# Designing a minibinder for an obscura group single domain-containing protein

An exposed set of beta strands poses a mixed chemical problem: a binder must fit nonpolar side chains while accommodating the polar groups among them. Here the strands belong to a single domain-containing protein from the obscura group, possibly shown only in part, and the binder is a helical protein of 75 residues. All structures and binding outcomes here are computed, not measured.

Target sequence: MGFTPETEVSLNNYAHTAYPGRCVLDMEPSLVTLELGQGINLPNIPCVVLYCIGDGYGALHKCDHSKPPQSCRYGDFQKLDAAFPDCCQRKIICD

Starting binder: MSDISKEFIFNILKEIMKQGNEKLMKLFVKDFIRNGISAEEVEEFFKKQNDDDDDSFMGMFGRFLSIFKKKLKKK

The two are predicted to dock like this:
């Protein structure tokens, strides 16, 4: 039985002068570029989505893993292929 | 995989409202129109959020809804 944590959104400017109008996320070794209305799962972080909202502004979406059920902890992701936020679903490990 | 749901877009709007960023709010109206979201859907979503009760949040909601409806009529 999986548990789906709450999600978080961070709003930031991802503008870069080399790519006017695009959202640019500099994640070494790779550079992620997005146009208005595009979202992408980040390649190095499971279940994190950057959505470009225009003029270089973007919304970074993450799963909030800080509050597992009492006396339990989060295990593996259960639905990594699912769309955010469903990919946040985790196995619950209760010792 | 980049399948973006309407719930995802509403959560972005909620965060913009919490920050009180009117510039981003106006910019984000375009995304709502692009995604074919109705004024009723906006009202239903924010009706569910009322229990968290920030007066500034509700003020921003009213402003967003007003701008959104004007954009829909213009088209």
């Amino acid at each position: 039985m999986g548990f789906t944590p709450e999600t978080e959104v961070s709003l930031n400017n991802y503008a870069h002068t080399a790519y006017p109008g695009r959202c640019v996320l500099d994640m070494e070794p790779s550079l992620v570029t997005l146009e208005l209305g595009q979202g992408i799962n980040l390649p190095n972080i499971p279940c994190v989505v950057l959505y470009c909202i225009g003029d270089g502004y973007g919304a970074l979406h993450k799963c909030d893993h800080s509050k597992p059920p009492q006396s339990c902890r989060y295990g593996d992701f259960q639905k990594l292929d699912a769309a955010f936020p469903d990919c946040c679903q985790r196995k619950i490990i209760c010792d | 995989m980049s399948d973006i749901s309407k719930e995802f877009i509403f959560n972005i709007l909620k965060e913009i409202m919490k920050q009180g960023n009117e510039k981003l709010m106006k910019l984000f109206v375009k995304d709502f129109i692009r995604n074919g979201i109705s004024a009723e859907e906006v009202e239903e979503f924010f009706k569910k959020q009322n229990d968290d009760d920030d007066d500034s949040f509700m003020g921003m909601f009213g402003r967003f809804l007003s701008i959104f409806k004007k954009k829909l009529k213009k088209k």

Initially, the binder's first helix lays Phe8 and Ile12 against a surface including target Tyr51, Ile53 and His61, while its second helix reaches target Leu36 and Tyr57. Each trial modifies the best design so far, called the working design, and only improvements are carried forward.

Trial 1. The pair p.Leu24Val/p.Phe28Trp is predicted to be damaging. In the second helix, Leu24 originally meets target Tyr57, and Phe28 meets target Tyr51 and Ile53. The variant cannot be placed reliably; shortening one side chain while enlarging its neighbour may spoil their joint fit.

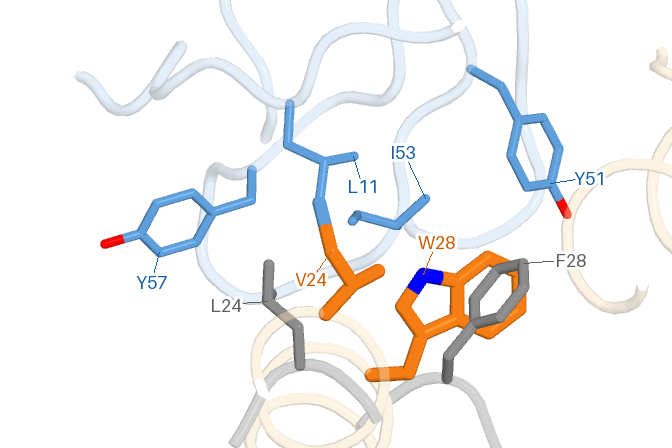
Binder p.Leu24Val/p.Phe28Trp near target Tyr51, Ile53 and Tyr57, with old side chains gray, new ones orange and target residues blue. These views use one predicted model apiece and draw its polar contacts as dashes; the discussion ignores those that don't recur across predictions.

Trial 2. With p.Met1Ile, predicted affinity is essentially unchanged. Unlike the methionine, Ile1 settles against target Leu34 and Gln38, and binder Ser2 gains a backbone hydrogen bond to target Gly39. These additions bring no evident benefit, so Met1 stays.

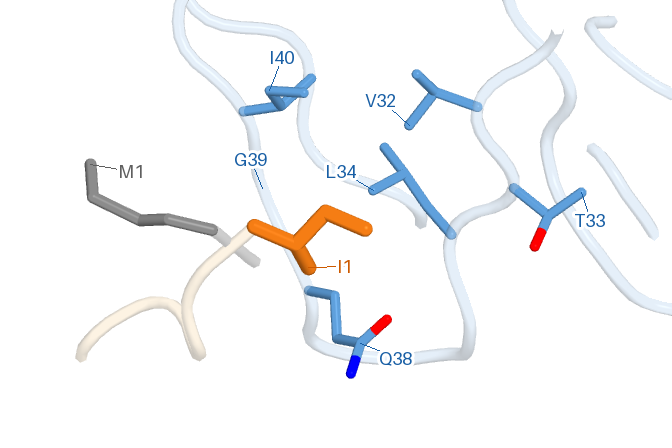
Binder p.Met1Ile near target Leu34 and Gln38, with the old binder superimposed on the new pose.

Trial 3. The modelled interface improves with p.Asp31Leu/p.Asn50Leu, and both are kept. Asp31 lay against target Leu36 and Tyr51; leucine retains the Leu36 contact, plausibly sparing the cost of burying a charge. Binder Ser2 and Ile4 gain backbone hydrogen bonds to target Gly39 and Gly37, although the first helix loses some packing. Position 50, in the third helix, makes no lasting contact, but its contribution cannot be separated.

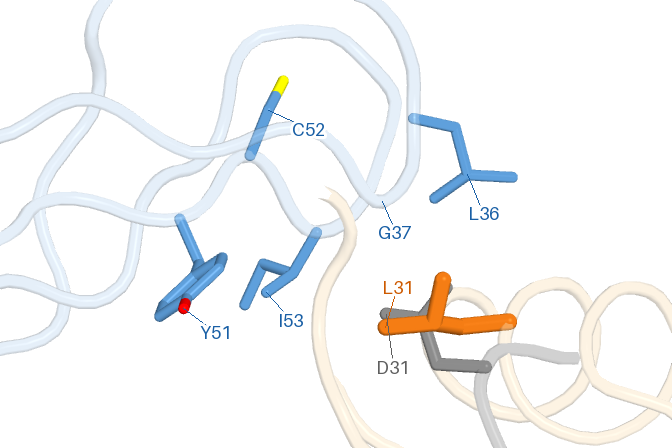
Binder p.Asp31Leu beside target Leu36 and Tyr51.

Trial 4. Predicted affinity decreases sharply with p.Ile12Tyr. Isoleucine fits against target Ile53, Ala59 and His61, whereas the variant has no dependable binding arrangement. The aromatic ring is probably too large for this space.

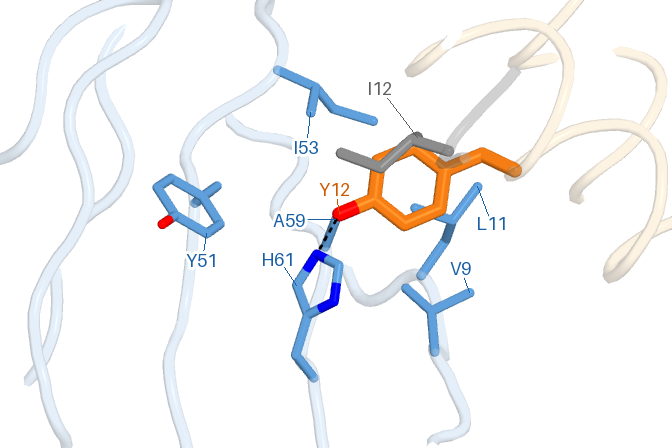
Binder p.Ile12Tyr among target Ile53, Ala59 and His61.

Trial 5. The combination p.Met1Ile/p.Ile12Leu is predicted to be severely damaging. Met1 was by now touching target Leu34 and Gln38, but the whole binder's placement becomes uncertain. Since Ile1 was tolerated earlier, suspicion falls on Leu12: moving the side chain's branch outward may upset the fit against target Ile53, Ala59 and His61.

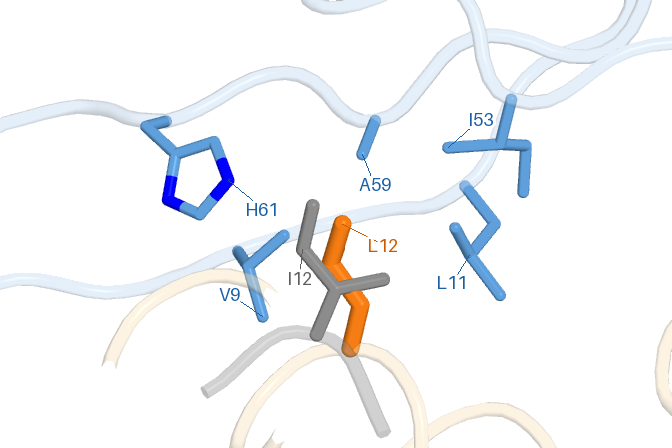
Binder p.Ile12Leu among target Ile53, Ala59 and His61.

Trial 6. With p.Ser2Asn/p.Ile16Phe, the modelled interface deteriorates. Asn2 preserves the backbone bond to target Gly39, and Phe16, like isoleucine, only grazes target Leu11. The contacts do not explain the decline.

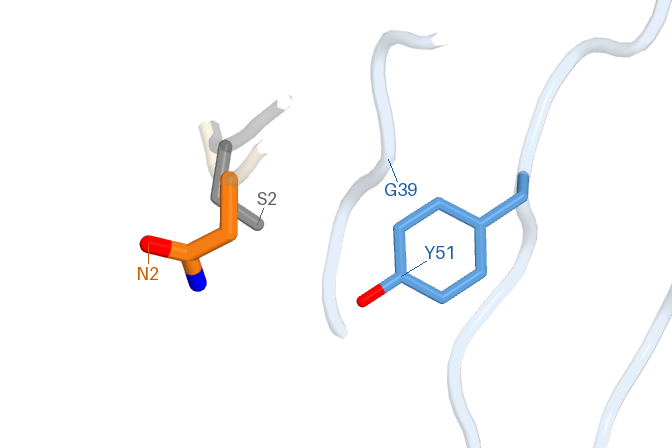
Binder p.Ser2Asn near target Gly39 and Tyr51.

Trial 7. Introducing p.Ile16Asn/p.Leu31Met greatly decreases predicted affinity. Ile16 lay lightly on target Leu11 and Leu31 rested on target Leu36; afterwards, no trustworthy pose emerges. Either added polarity at 16 or a more flexible chain at 31 could be responsible.

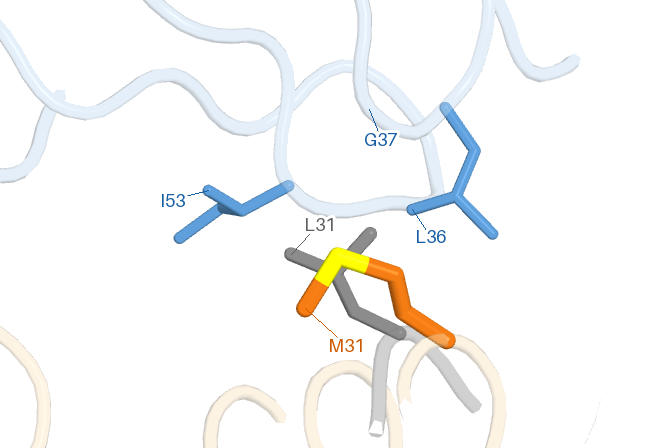
Binder p.Leu31Met near target Leu36 and Ile53, with the variant superimposed on the earlier design's pose.

Trial 8. After p.Leu31Tyr/p.Arg34Met, the modelled interface deteriorates badly. Both original residues touched target Leu36, with Arg34 also hydrogen-bonding to its backbone. Methionine's side chain cannot donate that bond and tyrosine needs more room, though the variant's placement is too uncertain to confirm either explanation.

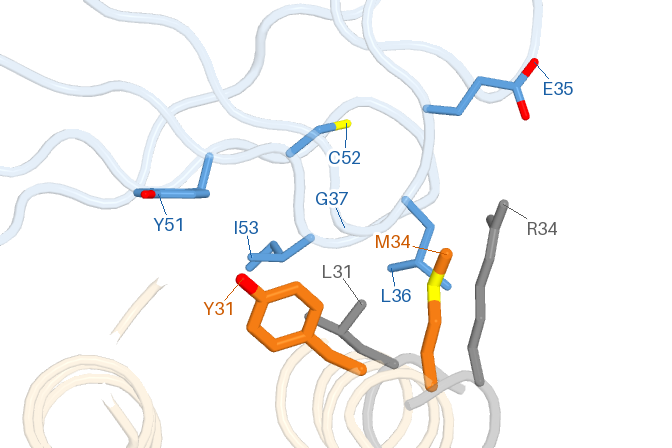
Binder p.Leu31Tyr/p.Arg34Met around target Leu36 and Gly37.

Trial 9. The replacements p.Ser2Arg/p.Leu24Met are predicted to be tolerated, without gain. Arg2 keeps its backbone bond, adding a hydrogen bond to target Asn41 and contact with target Tyr51. Met24 reaches target Ile53 as well as Tyr57. Binder Arg34 loses its bond to target Leu36, perhaps offsetting these additions.

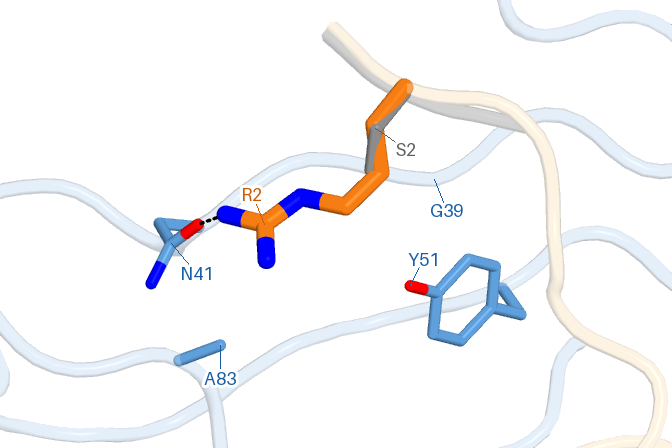
Binder p.Ser2Arg near target Gly39, Asn41 and Tyr51.

Trial 10. Predicted affinity increases with p.Ser2Leu, which enters the working design. The backbone bond to target Gly39 persists, and the leucine now lies against target Gly39, Ile40 and Tyr51. This lone replacement probably helps by burying nonpolar surface beside an existing hydrogen bond.

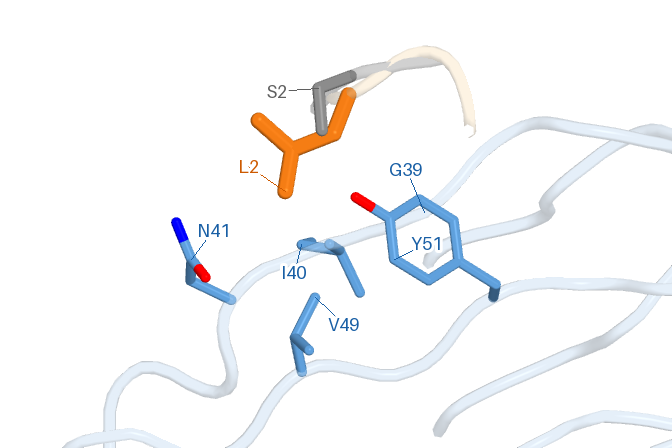
Binder p.Ser2Leu beside target Gly39, Ile40 and Tyr51.

Trial 11. The replacement p.Leu24Ile is predicted to be neutral. Either isomer touches target Leu11 and Tyr57, while binder Leu27 shifts from target Gly54 to Tyr57. Position 24 seems to allow some variation in shape, and leucine remains.

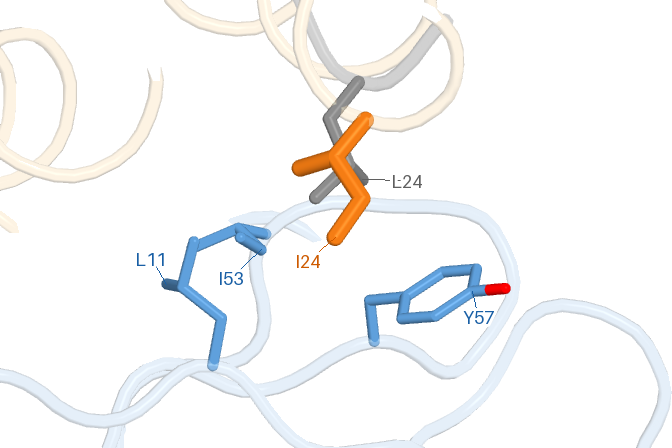
Binder p.Leu24Ile near target Leu11 and Tyr57.

Trial 12. Together, p.Leu2Phe/p.Phe8Leu/p.Gln19Arg/p.Lys30Glu are predicted to be strongly damaging. Phe2 additionally reaches target Asn41 and Val49, Leu8 keeps the old partners, Arg19 presses closer to target Leu11, and position 30 still skims target Leu36. Nothing in these contacts accounts for the loss or identifies its source.

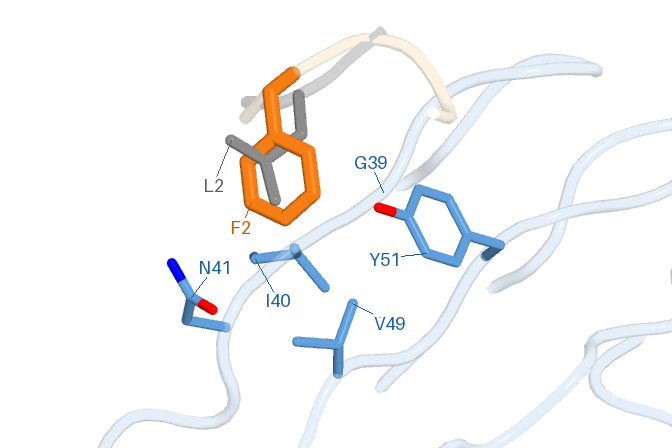
Binder p.Leu2Phe near target Asn41, Val49 and Tyr51.

Trial 13. The pair p.Met1Gln/p.Asp3Tyr is predicted to be advantageous and is retained. Gln1 only brushes the target Leu34 and Gln38 region that methionine covered, and binder Leu2 loses target Ile40. However, Tyr3 rests on target Gly37, which aspartate scarcely reached. Glycine leaves backbone accessible to a flat ring, a possible benefit, although neither replacement is tested alone.

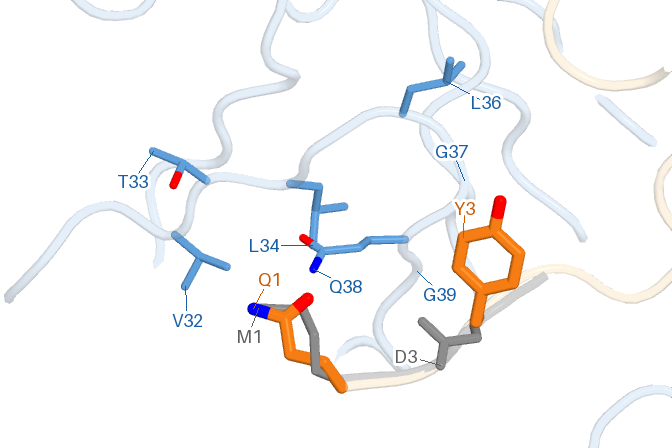
Binder p.Met1Gln/p.Asp3Tyr near target Leu34, Gly37 and Gln38.

Trial 14. With p.Gln1Asn/p.Leu2Ile/p.Ile16Tyr/p.Leu24Phe, predicted affinity decreases steeply. Asn1 makes little contact, Ile2 keeps the backbone bond, and both new rings touch target Leu11. Despite gains including a salt bridge from binder Lys30 to target Asp55, binder Ile12 loses target Ile53 and binder Glu15 loses target Leu11. The rings may be displacing the first helix.

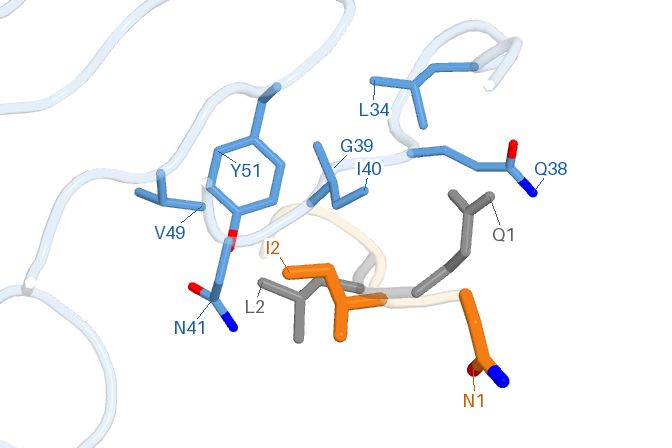
Binder p.Gln1Asn/p.Leu2Ile near target Gly39, Ile40 and Tyr51.

Trial 15. With p.Asn11Glu/p.Ile12Thr/p.Leu27Ile/p.Phe32Met, the modelled interface improves, and all four join the working design. Thr12, branched at the beta carbon like isoleucine, still meets target Ile53 and Ala59 but now hydrogen-bonds to target His61. Ile27 adds target Tyr57 to its partners, Glu11 comes lightly against target Thr7, Val9 and His61, and position 32 remains without steady contact. The hydrogen bond is an attractive explanation, but credit belongs to the group.

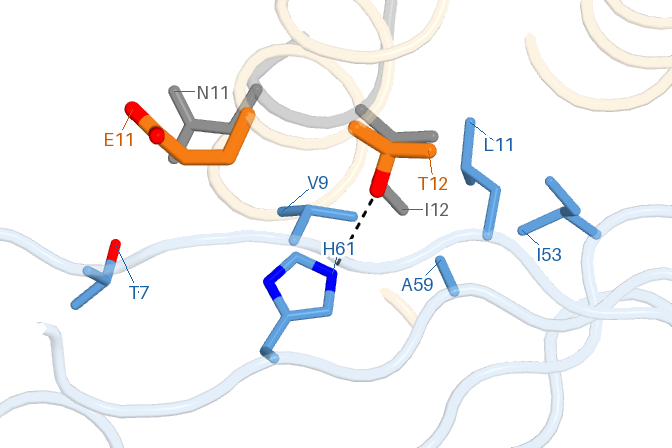
Binder p.Asn11Glu/p.Ile12Thr near target Ile53, Ala59 and His61.

Trial 16. Predicted affinity holds level after p.Ile37Val/p.Lys74Gln. These positions, in a loop and the fourth helix, engage no target residue consistently before or after. Binder Thr12 loses target Ile53 without evident cost, and neither replacement is kept.

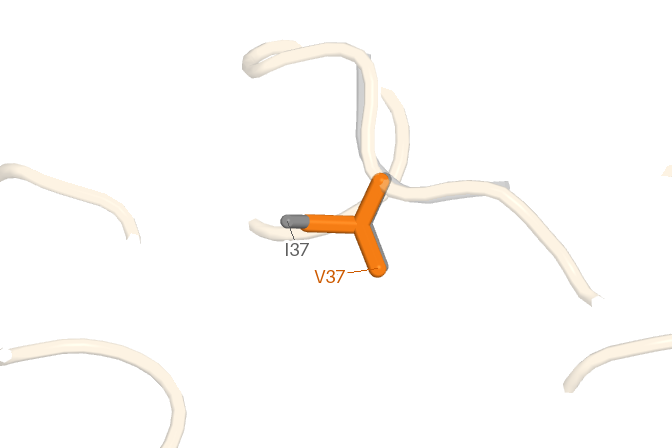
Binder p.Ile37Val, with no target residue near enough to draw.

Trial 17. The modelled interface deteriorates greatly with p.Leu2Phe/p.Glu15Pro/p.Ile16Met/p.Lys23Arg. Phe2 again spreads further and Arg23 forms a salt bridge with target Asp55, but Met16 loosens against target Leu11. Binder Thr12 loses target Ile53 and Ala59, and binder Tyr3 loses target Gly37. Pro15 retains target Val9 and Leu11, yet lacks a backbone amide hydrogen and may distort the first helix.

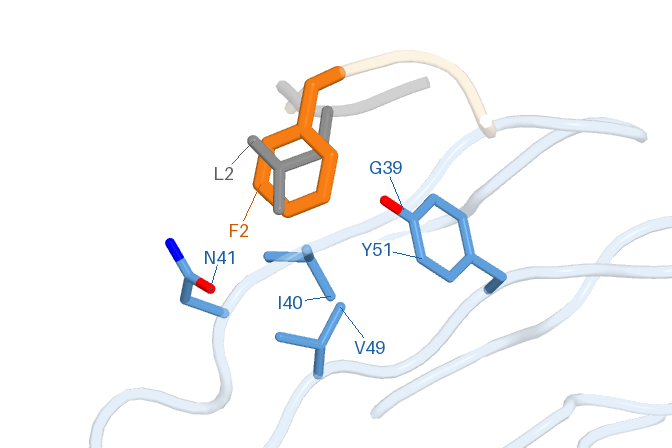
Binder p.Leu2Phe beside target Ile40, Val49 and Tyr51.

Trial 18. The replacement p.Glu7Asp is predicted to be tolerated, with no advantage. Neither acid makes sustained target contact from this first-helix position. Binder Phe8 picks up target Val49, but the working design stands.

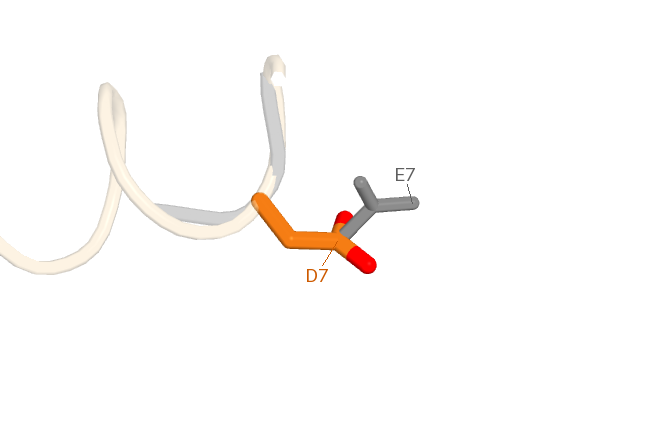
Binder p.Glu7Asp, with no target residue near enough to draw.

Trial 19. Combining p.Leu2Ser/p.Phe8Leu leaves predicted affinity about the same, so neither is adopted. Ser2 gives up leucine's packing but keeps the backbone bond, and Leu8 still meets target Tyr51, His61 and Phe84. Binder Ile16 loses target Leu11. New contacts, including a hydrogen bond from binder Tyr3 to target Glu35, may compensate.

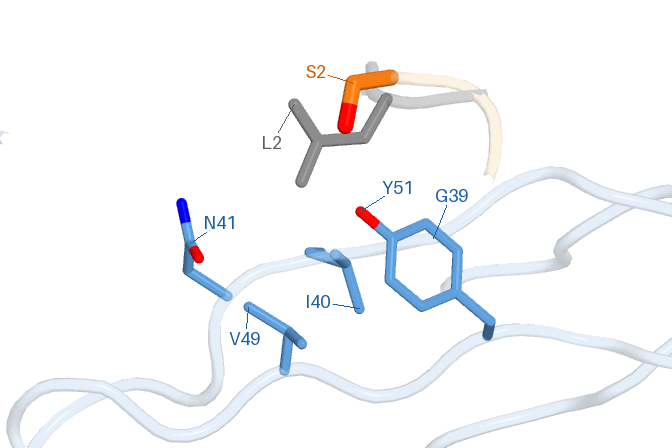
Binder p.Leu2Ser near target Gly39, Ile40 and Tyr51.

The best design overall comes from trial 15 and carries p.Met1Gln/p.Ser2Leu/p.Asp3Tyr/p.Asn11Glu/p.Ile12Thr/p.Leu27Ile/p.Asp31Leu/p.Phe32Met/p.Asn50Leu. Its interface is confidently modelled and predicted to be far better than the starting one.

Final binder: QLYISKEFIFETLKEIMKQGNEKLMKIFVKLMIRNGISAEEVEEFFKKQLDDDDDSFMGMFGRFLSIFKKKLKKK

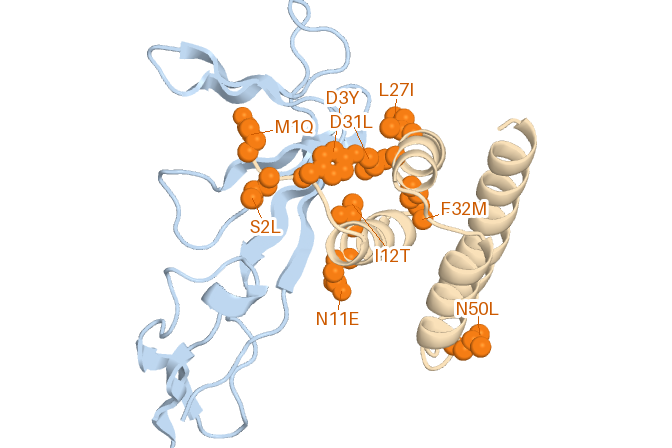
The final complex, with the target pale blue, the binder pale orange and side chains that differ from the start as orange spheres.

For this target, the predictions favor an amino-terminal loop whose positions 2 and 4 form backbone hydrogen bonds with target Gly39 and Gly37. Leucine at binder position 2 has the clearest individual support, with Tyr3 and Ile4 extending the packing. In the first helix, they favor a hydrophobic residue at 8 against target Tyr51, His61 and Phe84, and a compact beta-branched residue at 12, with Glu15 and Ile16 covering target Leu11. In the second, they favor medium-sized nonpolar side chains at 24 and 27 beside target Tyr57, phenylalanine at 28 on target Ile53, and Leu31 and Arg34 against target Leu36.

The predictions disfavor tyrosine, and probably leucine, at binder position 12. Phenylalanine at 2, proline at 15, tryptophan at 28 and departures from Ile16 or Leu31 also warrant caution, although they appear only in combinations. Additional contacts alone are a poor guide, since several variants gain them while predicted affinity stays level or falls.